Scientist: The target is ribosome-binding factor A from Blattabacterium cuenoti, perhaps one domain of it: MNVLKKKKLLSILYIEMSQILNEDMRNNYCIQNLKNVIVTLIKIDMSSDINSMKIYIKIYPIFDKKIENFIVLRSNIYRKLLSKNLRYYVKKIPKLYFHVFNN

The starting nanobody, numbered sequentially along its chain, is: DVQLQESGGGSVQAGGSLTLSCTASGLILGLPIMGWYRQAPGKERELIATINIVGNTYYKDSVQGRFIITRDNTGDNTKSTVTLQMNRLKPEDTAVYYCNTIDALTGKETWGQGTRVTVSS

Modelled complex:
């Protein structure tokens, strides 16, 4: 994959993954747990073989281990949503790994 | 390097309104999040509002419903302006207000120099 195609793919993944995370946190965590927090995607690092990507996240206002655990346990759900939403752009969604900044 | 420039601070009577503005410049990459912190004399700096690149917002409970954060990414891909509309101001809102963002490449925070807001009774 050339550099331009990789940059375009990363931009699409960044926006879609950000929207998925924000919607999931709002609908399936924050309302149910009466929490006032936001989860923000900071960057994505994709492996050279495009088989995996590391998703860097920061939780506002402060790090919460319960929220980190919620996100990690739902990685397969997020991958399915990415695959469904991006089916016309990509053949395969990389495996997702999360890194949550704790500061 | 990302540079932040704040404006809009000043003095106002309780019940009044102010609009703060912060412009980020210097990089051609989008910024994942922009936000406002404030620090009152003798207190720790506190996060009051953020807005991320997809438009999702956070508000501290004490400002919810009174403050509105908006983000304008018009023009170049990397030039972003965030606005904080502060309504129904109270003396407790008196503080220095700081704009903040994160460099997506390094994860490091960048801060503005601050703008003073004084709300008198």
């Amino acid at each position: 994959m050339n550099v331009l195609k990789k940059k375009k793919l990363l931009s699409i993944l960044y926006i879609e993954m950000s929207q998925i995370l924000n919607e999931d946190m709002r609908n399936n965590y924050c309302i149910q747990n009466l929490k006032n927090v936001i989860v923000t995607l900071i960057k994505i690092d994709m492996s050279s073989d495009i088989n995996s990507m590391k998703i860097y996240i920061k939780i506002y206002p402060i790090f919460d281990k319960k929220i980190e655990n919620f996100i990690v346990l739902r990685s397969n759900i997020y991958r399915k949503l990415l695959s469904k939403n991006l089916r016309y752009y990509v053949k395969k969604i990389p495996k997702l790994y999360f890194h949550v900044f704790n500061n | 390097d990302v540079q932040l420039q704040e404006s809009g601070g000043g003095s106002v009577q309780a019940g009044g309104s102010l609009t703060l503005s912060c412009t980020a410049s210097g990089l051609i990459l989008g910024l994942p999040i922009m936000g406002w912190y404030r620090q009152a004399p003798g207190k720790e700096r506190e996060l009051i509002a953020t807005i991320n690149i997809v438009g999702n917002t956070y508000y501290k409970d004490s400002v919810q419903g009174r403050f509105i954060i908006t983000r304008d990414n018009t023009g170049d891909n990397t030039k972003s302006t965030v606005t904080l509309q502060m309504n129904r101001l109270k003396p407790e809102d008196t503080a220095v207000y700081y704009c903040n963002t994160i460099d997506a490449l390094t994860g490091k925070e960048t801060w503005g120099q601050g703008t003073r807001v004084t709300v008198s009774s």

Where does it sit?

Colleague: It covers the target's helical Y14, I15, S18 and N22, strand residues I38 to K43, K58 and Y60, and loop residues N36 and P61. CDR2 reaches the helix and loops, while CDR1 and CDR3 meet the strands. All structures and outcomes here are computed, with a model's assessment of the interface standing in for an assay.

Scientist: The first candidate combines L29→F and I33→V in CDR1 with A104→G in CDR3. How does it fare?

Colleague: It is predicted to bind better and becomes the best design so far. V33 keeps isoleucine's contacts with target T40 and Y60, position 29 still has no stable partner, and 104 still only grazes target I42 and K43. Binder N52 gains packing against target T40, but no single mutation can take the credit.

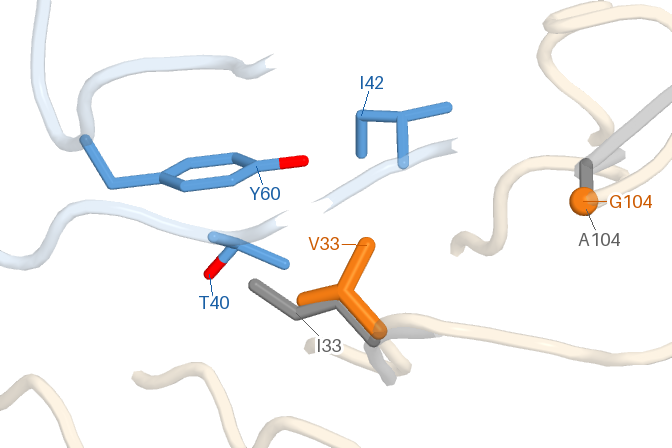
I33→V and A104→G near target T40, I42 and Y60, with old side chains gray, new ones orange and target residues blue. Throughout, dashed lines are the polar contacts of just the one model drawn; the text follows the consensus of the predictions, so the two can differ.

Scientist: What about Y58→L in CDR2?

Colleague: That is predicted to bind far worse. Tyrosine lies against target N36, I38 and P61, whereas with leucine the model cannot place the nanobody reliably. The broad ring may be needed to span that patch.

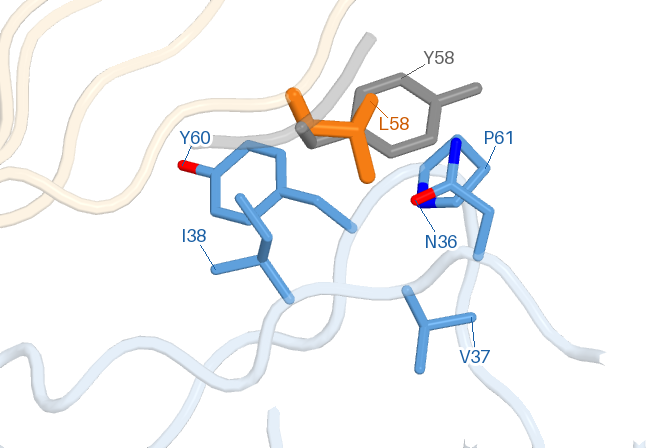
Y58→L beside target N36, I38 and P61.

Scientist: And P32→I in CDR1?

Colleague: It is a much poorer predicted binder. Proline rests on target I42, but isoleucine finds no lasting contact. Binder F29 and L31 pick up target K7 and Y14, while binder Y59 and D61 lose their hydrogen bonds to target N36. Proline's rigidity may hold the loop in register.

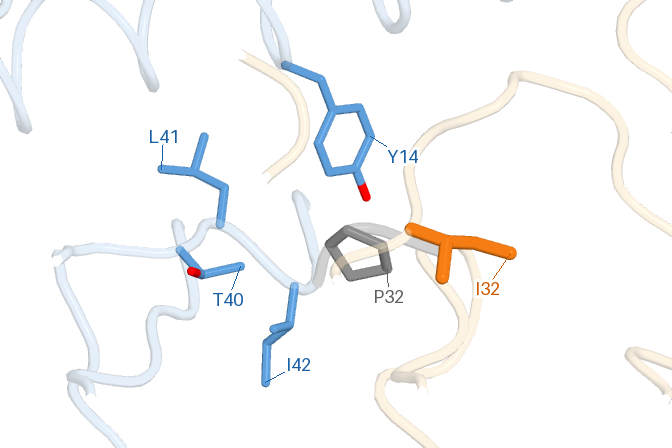
P32→I near target Y14, T40 and I42.

Scientist: What does N56→G do in CDR2?

Colleague: It is predicted to improve binding and is carried forward. Asparagine hydrogen-bonds to target N22 and touches I38; glycine hardly reaches either, and binder V54 settles against target N22. Less bulk or a freer backbone may be worth more than that hydrogen bond.

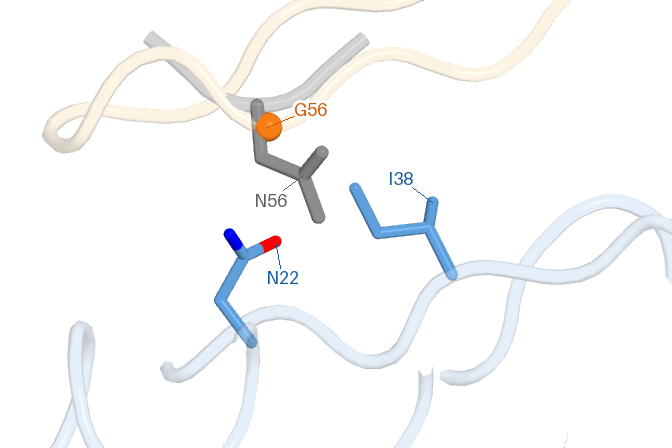
N56→G beside target N22 and I38.

Scientist: Then G56→L?

Colleague: Leucine is predicted to impair binding, so glycine stays. It adds packing against target N22, and binder N52 gains a hydrogen bond to the backbone of target V39. Those gains don't explain the result, though it fits a turn that prefers glycine.

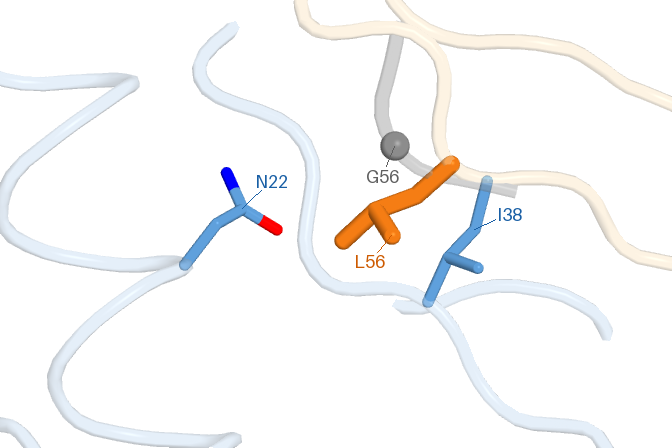
G56→L beside target N22 and I38.

Scientist: How about I53→P, also in CDR2?

Colleague: This candidate is inferior by the score. Isoleucine touches target Y14 and I15, while proline keeps only Y14. Binder N52 gains contacts, but binder P32 comes off target I42. Proline may cover too little of the helix, or distort the loop.

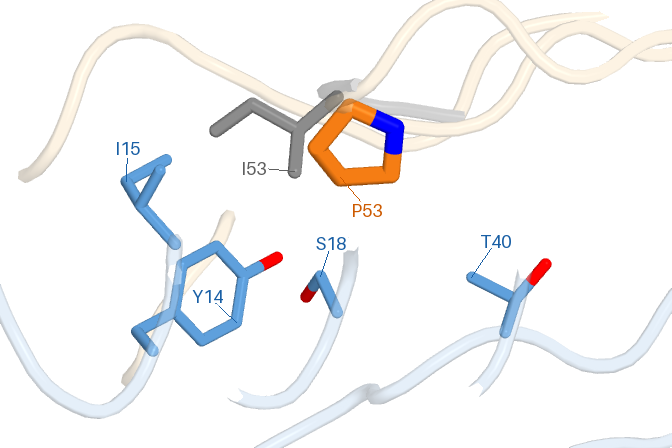
I53→P near target Y14, I15 and S18.

Scientist: What happens with P32→Y?

Colleague: It is predicted to bind worse. Like isoleucine, tyrosine loses the contact with target I42, and binder F29 and L31 pick up contacts on the target helix. Binder V33 also leaves target Y60. Both replacements seem to shift CDR1.

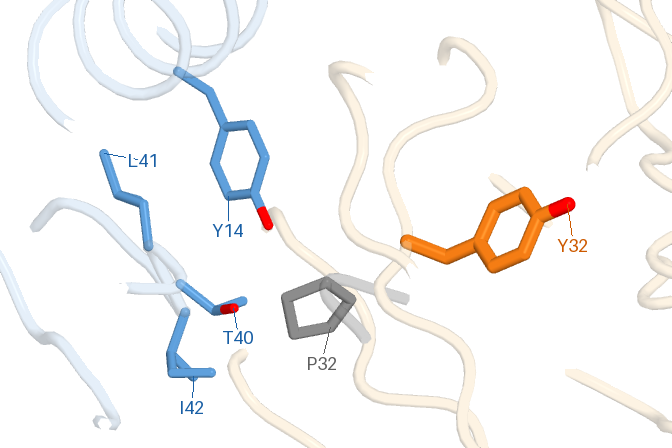
P32→Y near target Y14, T40 and I42.

Scientist: And Y58→N?

Colleague: The mutation is predicted to be strongly deleterious. Asparagine hydrogen-bonds to target N36, including its backbone, but gives up the ring's packing on target N36, I38 and P61. Binder D61 loses its bond to target N36 too. Neither a smaller polar nor an aliphatic side chain appears to replace the ring.

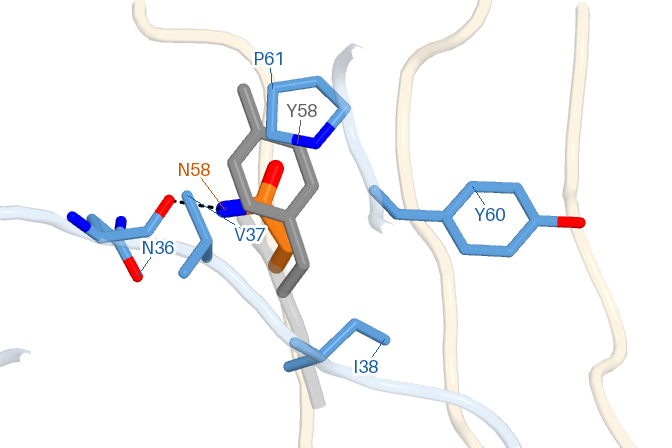
Y58→N beside target N36, I38 and P61.

Scientist: What about N52→E in CDR2?

Colleague: That gives a poorer predicted binder. Asparagine hydrogen-bonds to and rests against target T40. Glutamate bonds to target N22 instead and lies against I38 and T40, while binder V54 trades target N22 for I15. Partly burying a charge without a salt bridge could be the cost.

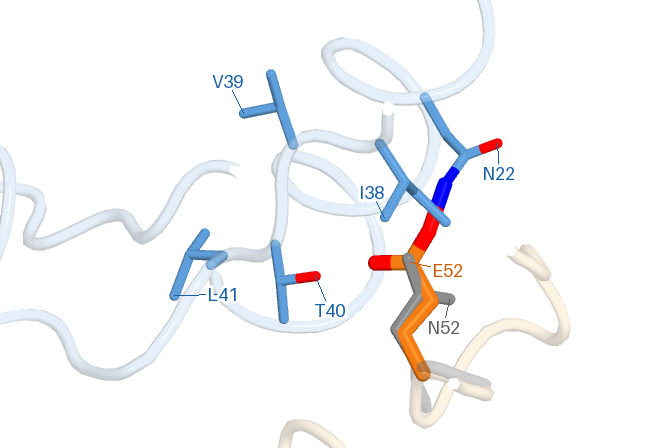
N52→E among target N22, I38, V39 and T40.

Scientist: And N52→Q?

Colleague: Glutamine is predicted to bind better, making this the best design so far. It keeps the hydrogen bond to target T40, adds others to target N22 and the V39 backbone, and lies against I38 and T40. Binder V54 loses target Q19 and N22. Longer than asparagine and, unlike glutamate, neutral and able to donate hydrogen bonds, glutamine seems suited to bridging helix and strand.

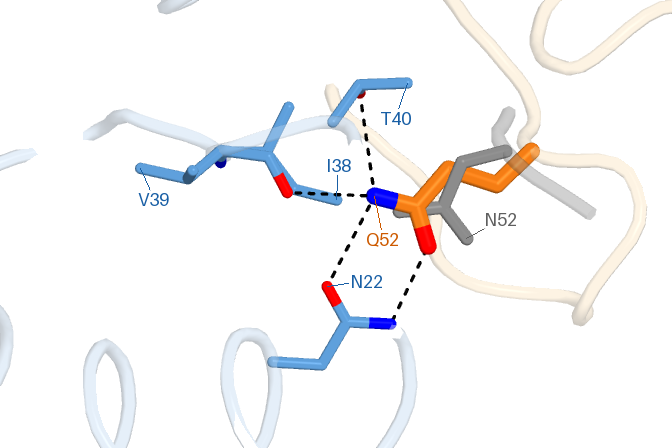
N52→Q among target N22, I38, V39 and T40.

Scientist: What does Q52→L do?

Colleague: It is predicted to bind much worse. Leucine fits against target N22, I38 and T40, but all of glutamine's hydrogen bonds vanish. So do those from binder D61 to target N36 and from binder L105's backbone to target K43. Filling the space apparently isn't enough.

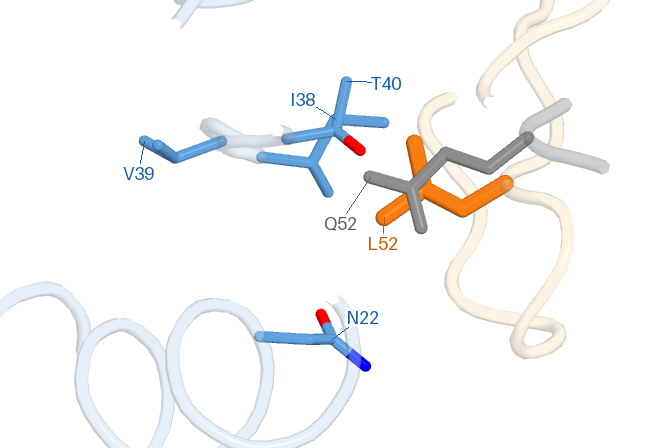
Q52→L among target N22, I38, V39 and T40.

Scientist: How does Y59→I in CDR2 compare?

Colleague: It is predicted to be neutral, and tyrosine stays. Either residue hydrogen-bonds to target N36 through its own backbone, which probably explains the tolerance. Binder D61 gains packing on target N36 without evident benefit.

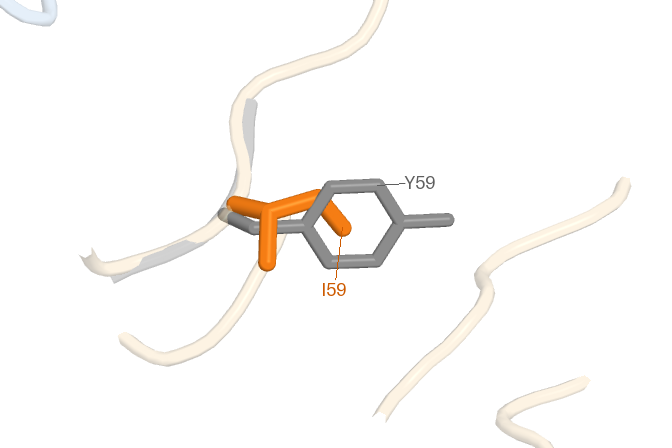
Y59→I, with no target residue close enough to be drawn.

Scientist: And F29→L, restoring the starting residue?

Colleague: Predicted binding is about the same, so F29 is kept. Neither side chain holds a contact with the target, suggesting that this position contributes little.

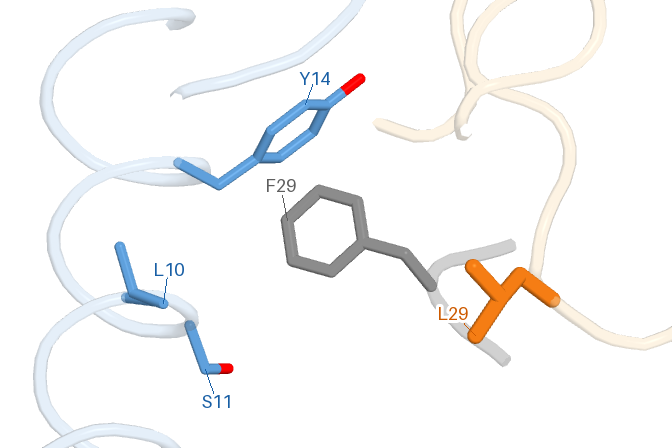
F29→L near target L10, S11 and Y14.

Scientist: What about V33→L, I53→V and D103→R together, one in each CDR?

Colleague: The combination is far inferior by the score. Beforehand, V33 meets target T40 and Y60, I53 meets target Y14, and D103 just brushes target I42. Afterwards there is no dependable placement to inspect, so the blame can't be assigned.

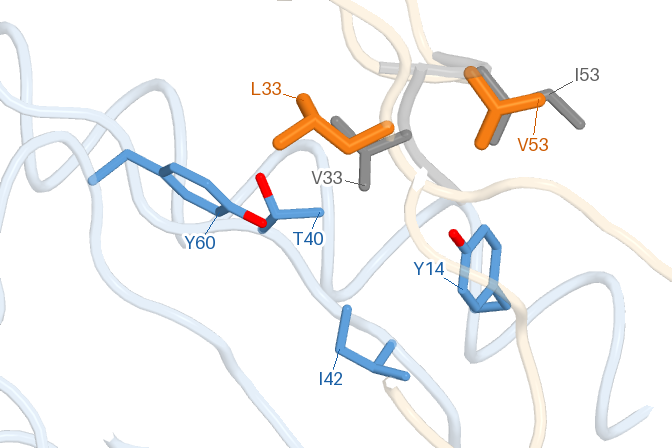
V33→L and I53→V near target Y14, T40, I42 and Y60.

Scientist: And I102→T in CDR3?

Colleague: It leaves predicted binding essentially unchanged and isn't adopted. Both residues sit against target I42, perhaps because threonine keeps the branched shape and a methyl group.

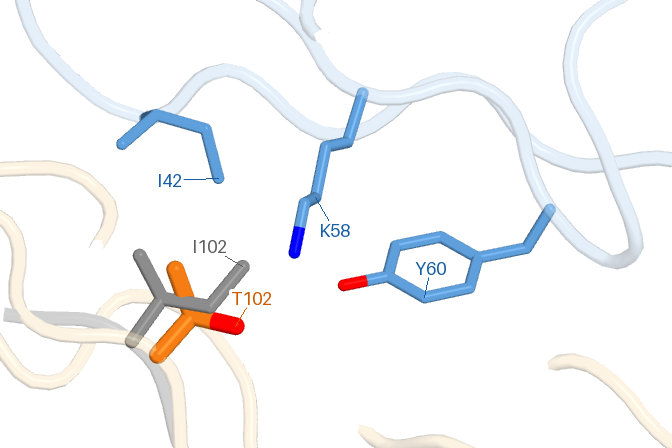
I102→T near target I42, K58 and Y60.

Scientist: How do F29→L, Q52→N and G56→S fare together?

Colleague: They are predicted to impair binding greatly. L29 still has no partner. N52 keeps only packing on target T40, losing glutamine's hydrogen bonds, while S56 gains one to target N22. Since F29→L alone is neutral, suspicion falls on the CDR2 pair.

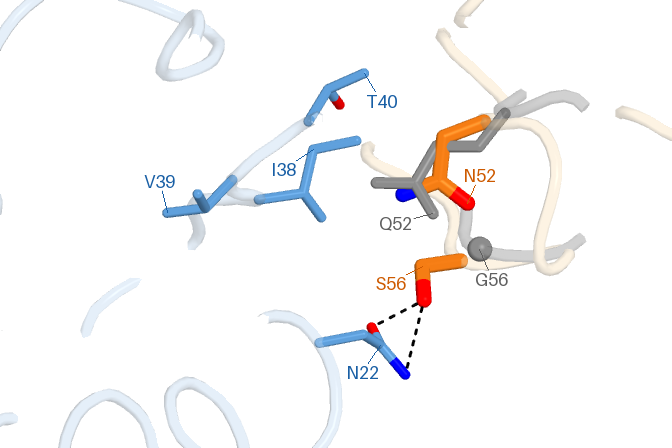
Q52→N and G56→S near target N22, I38, V39 and T40.

Scientist: And Q52→N, I53→L and G56→S?

Colleague: This is also a far poorer predicted binder. L53 keeps isoleucine's contact with target Y14, N52 again merely rests on target T40, and S56 bonds to target N22. Serine's bond seems unable to replace glutamine's network, though the separate effects of S56 and L53 are unknown.

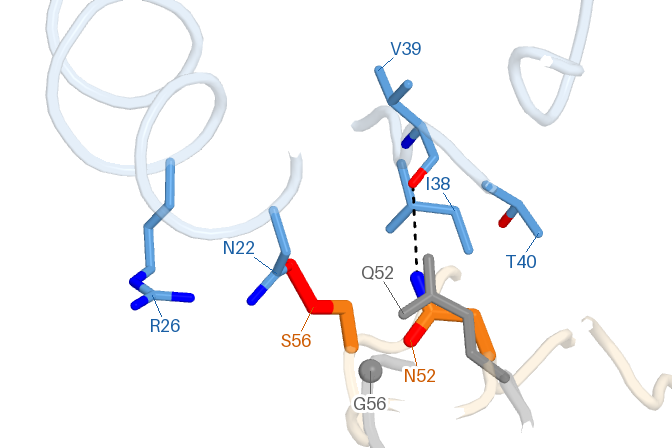
Q52→N and G56→S near target N22, R26, I38, V39 and T40.

Scientist: Which design comes out best overall?

Colleague: The one carrying L29→F, I33→V, N52→Q, N56→G and A104→G. It is predicted to bind far better than the start, with a confidently modelled interface: DVQLQESGGGSVQAGGSLTLSCTASGLIFGLPVMGWYRQAPGKERELIATIQIVGGTYYKDSVQGRFIITRDNTGDNTKSTVTLQMNRLKPEDTAVYYCNTIDGLTGKETWGQGTRVTVSS

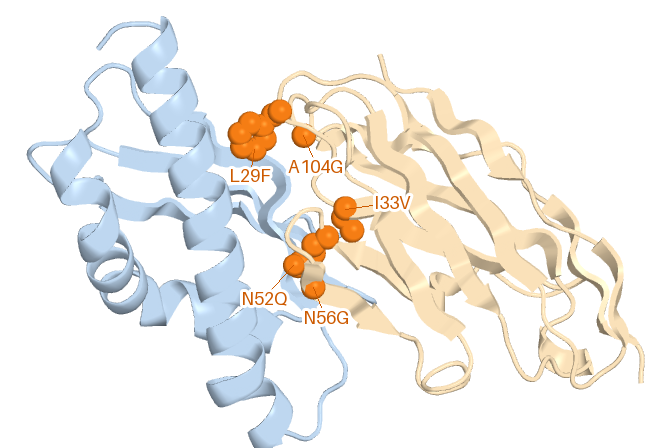
The final complex, with the target pale blue, the binder pale orange and side chains that differ from the start as orange spheres.

Scientist: So what does this target want from a binder?

Colleague: The predictions favor a long, neutral amide at binder position 52 to link target N22, V39 and T40, and tyrosine's ring at 58 over target N36, I38 and P61. They favor proline at 32 against target I42, isoleucine at 53 against target Y14, and glycine at 56.

Around that core, the model keeps binder V33 and L47 on target Y60, binder D61 bonded to target N36, and a salt bridge from binder E109 to target K58, though none is tested alone. Positions 29, 59 and 102 tolerate the substitutions tried.

The predictions argue against shortening Q52 or making it acidic or hydrophobic, removing the ring at 58, replacing P32 with something bulkier, and putting proline at 53 or leucine at 56.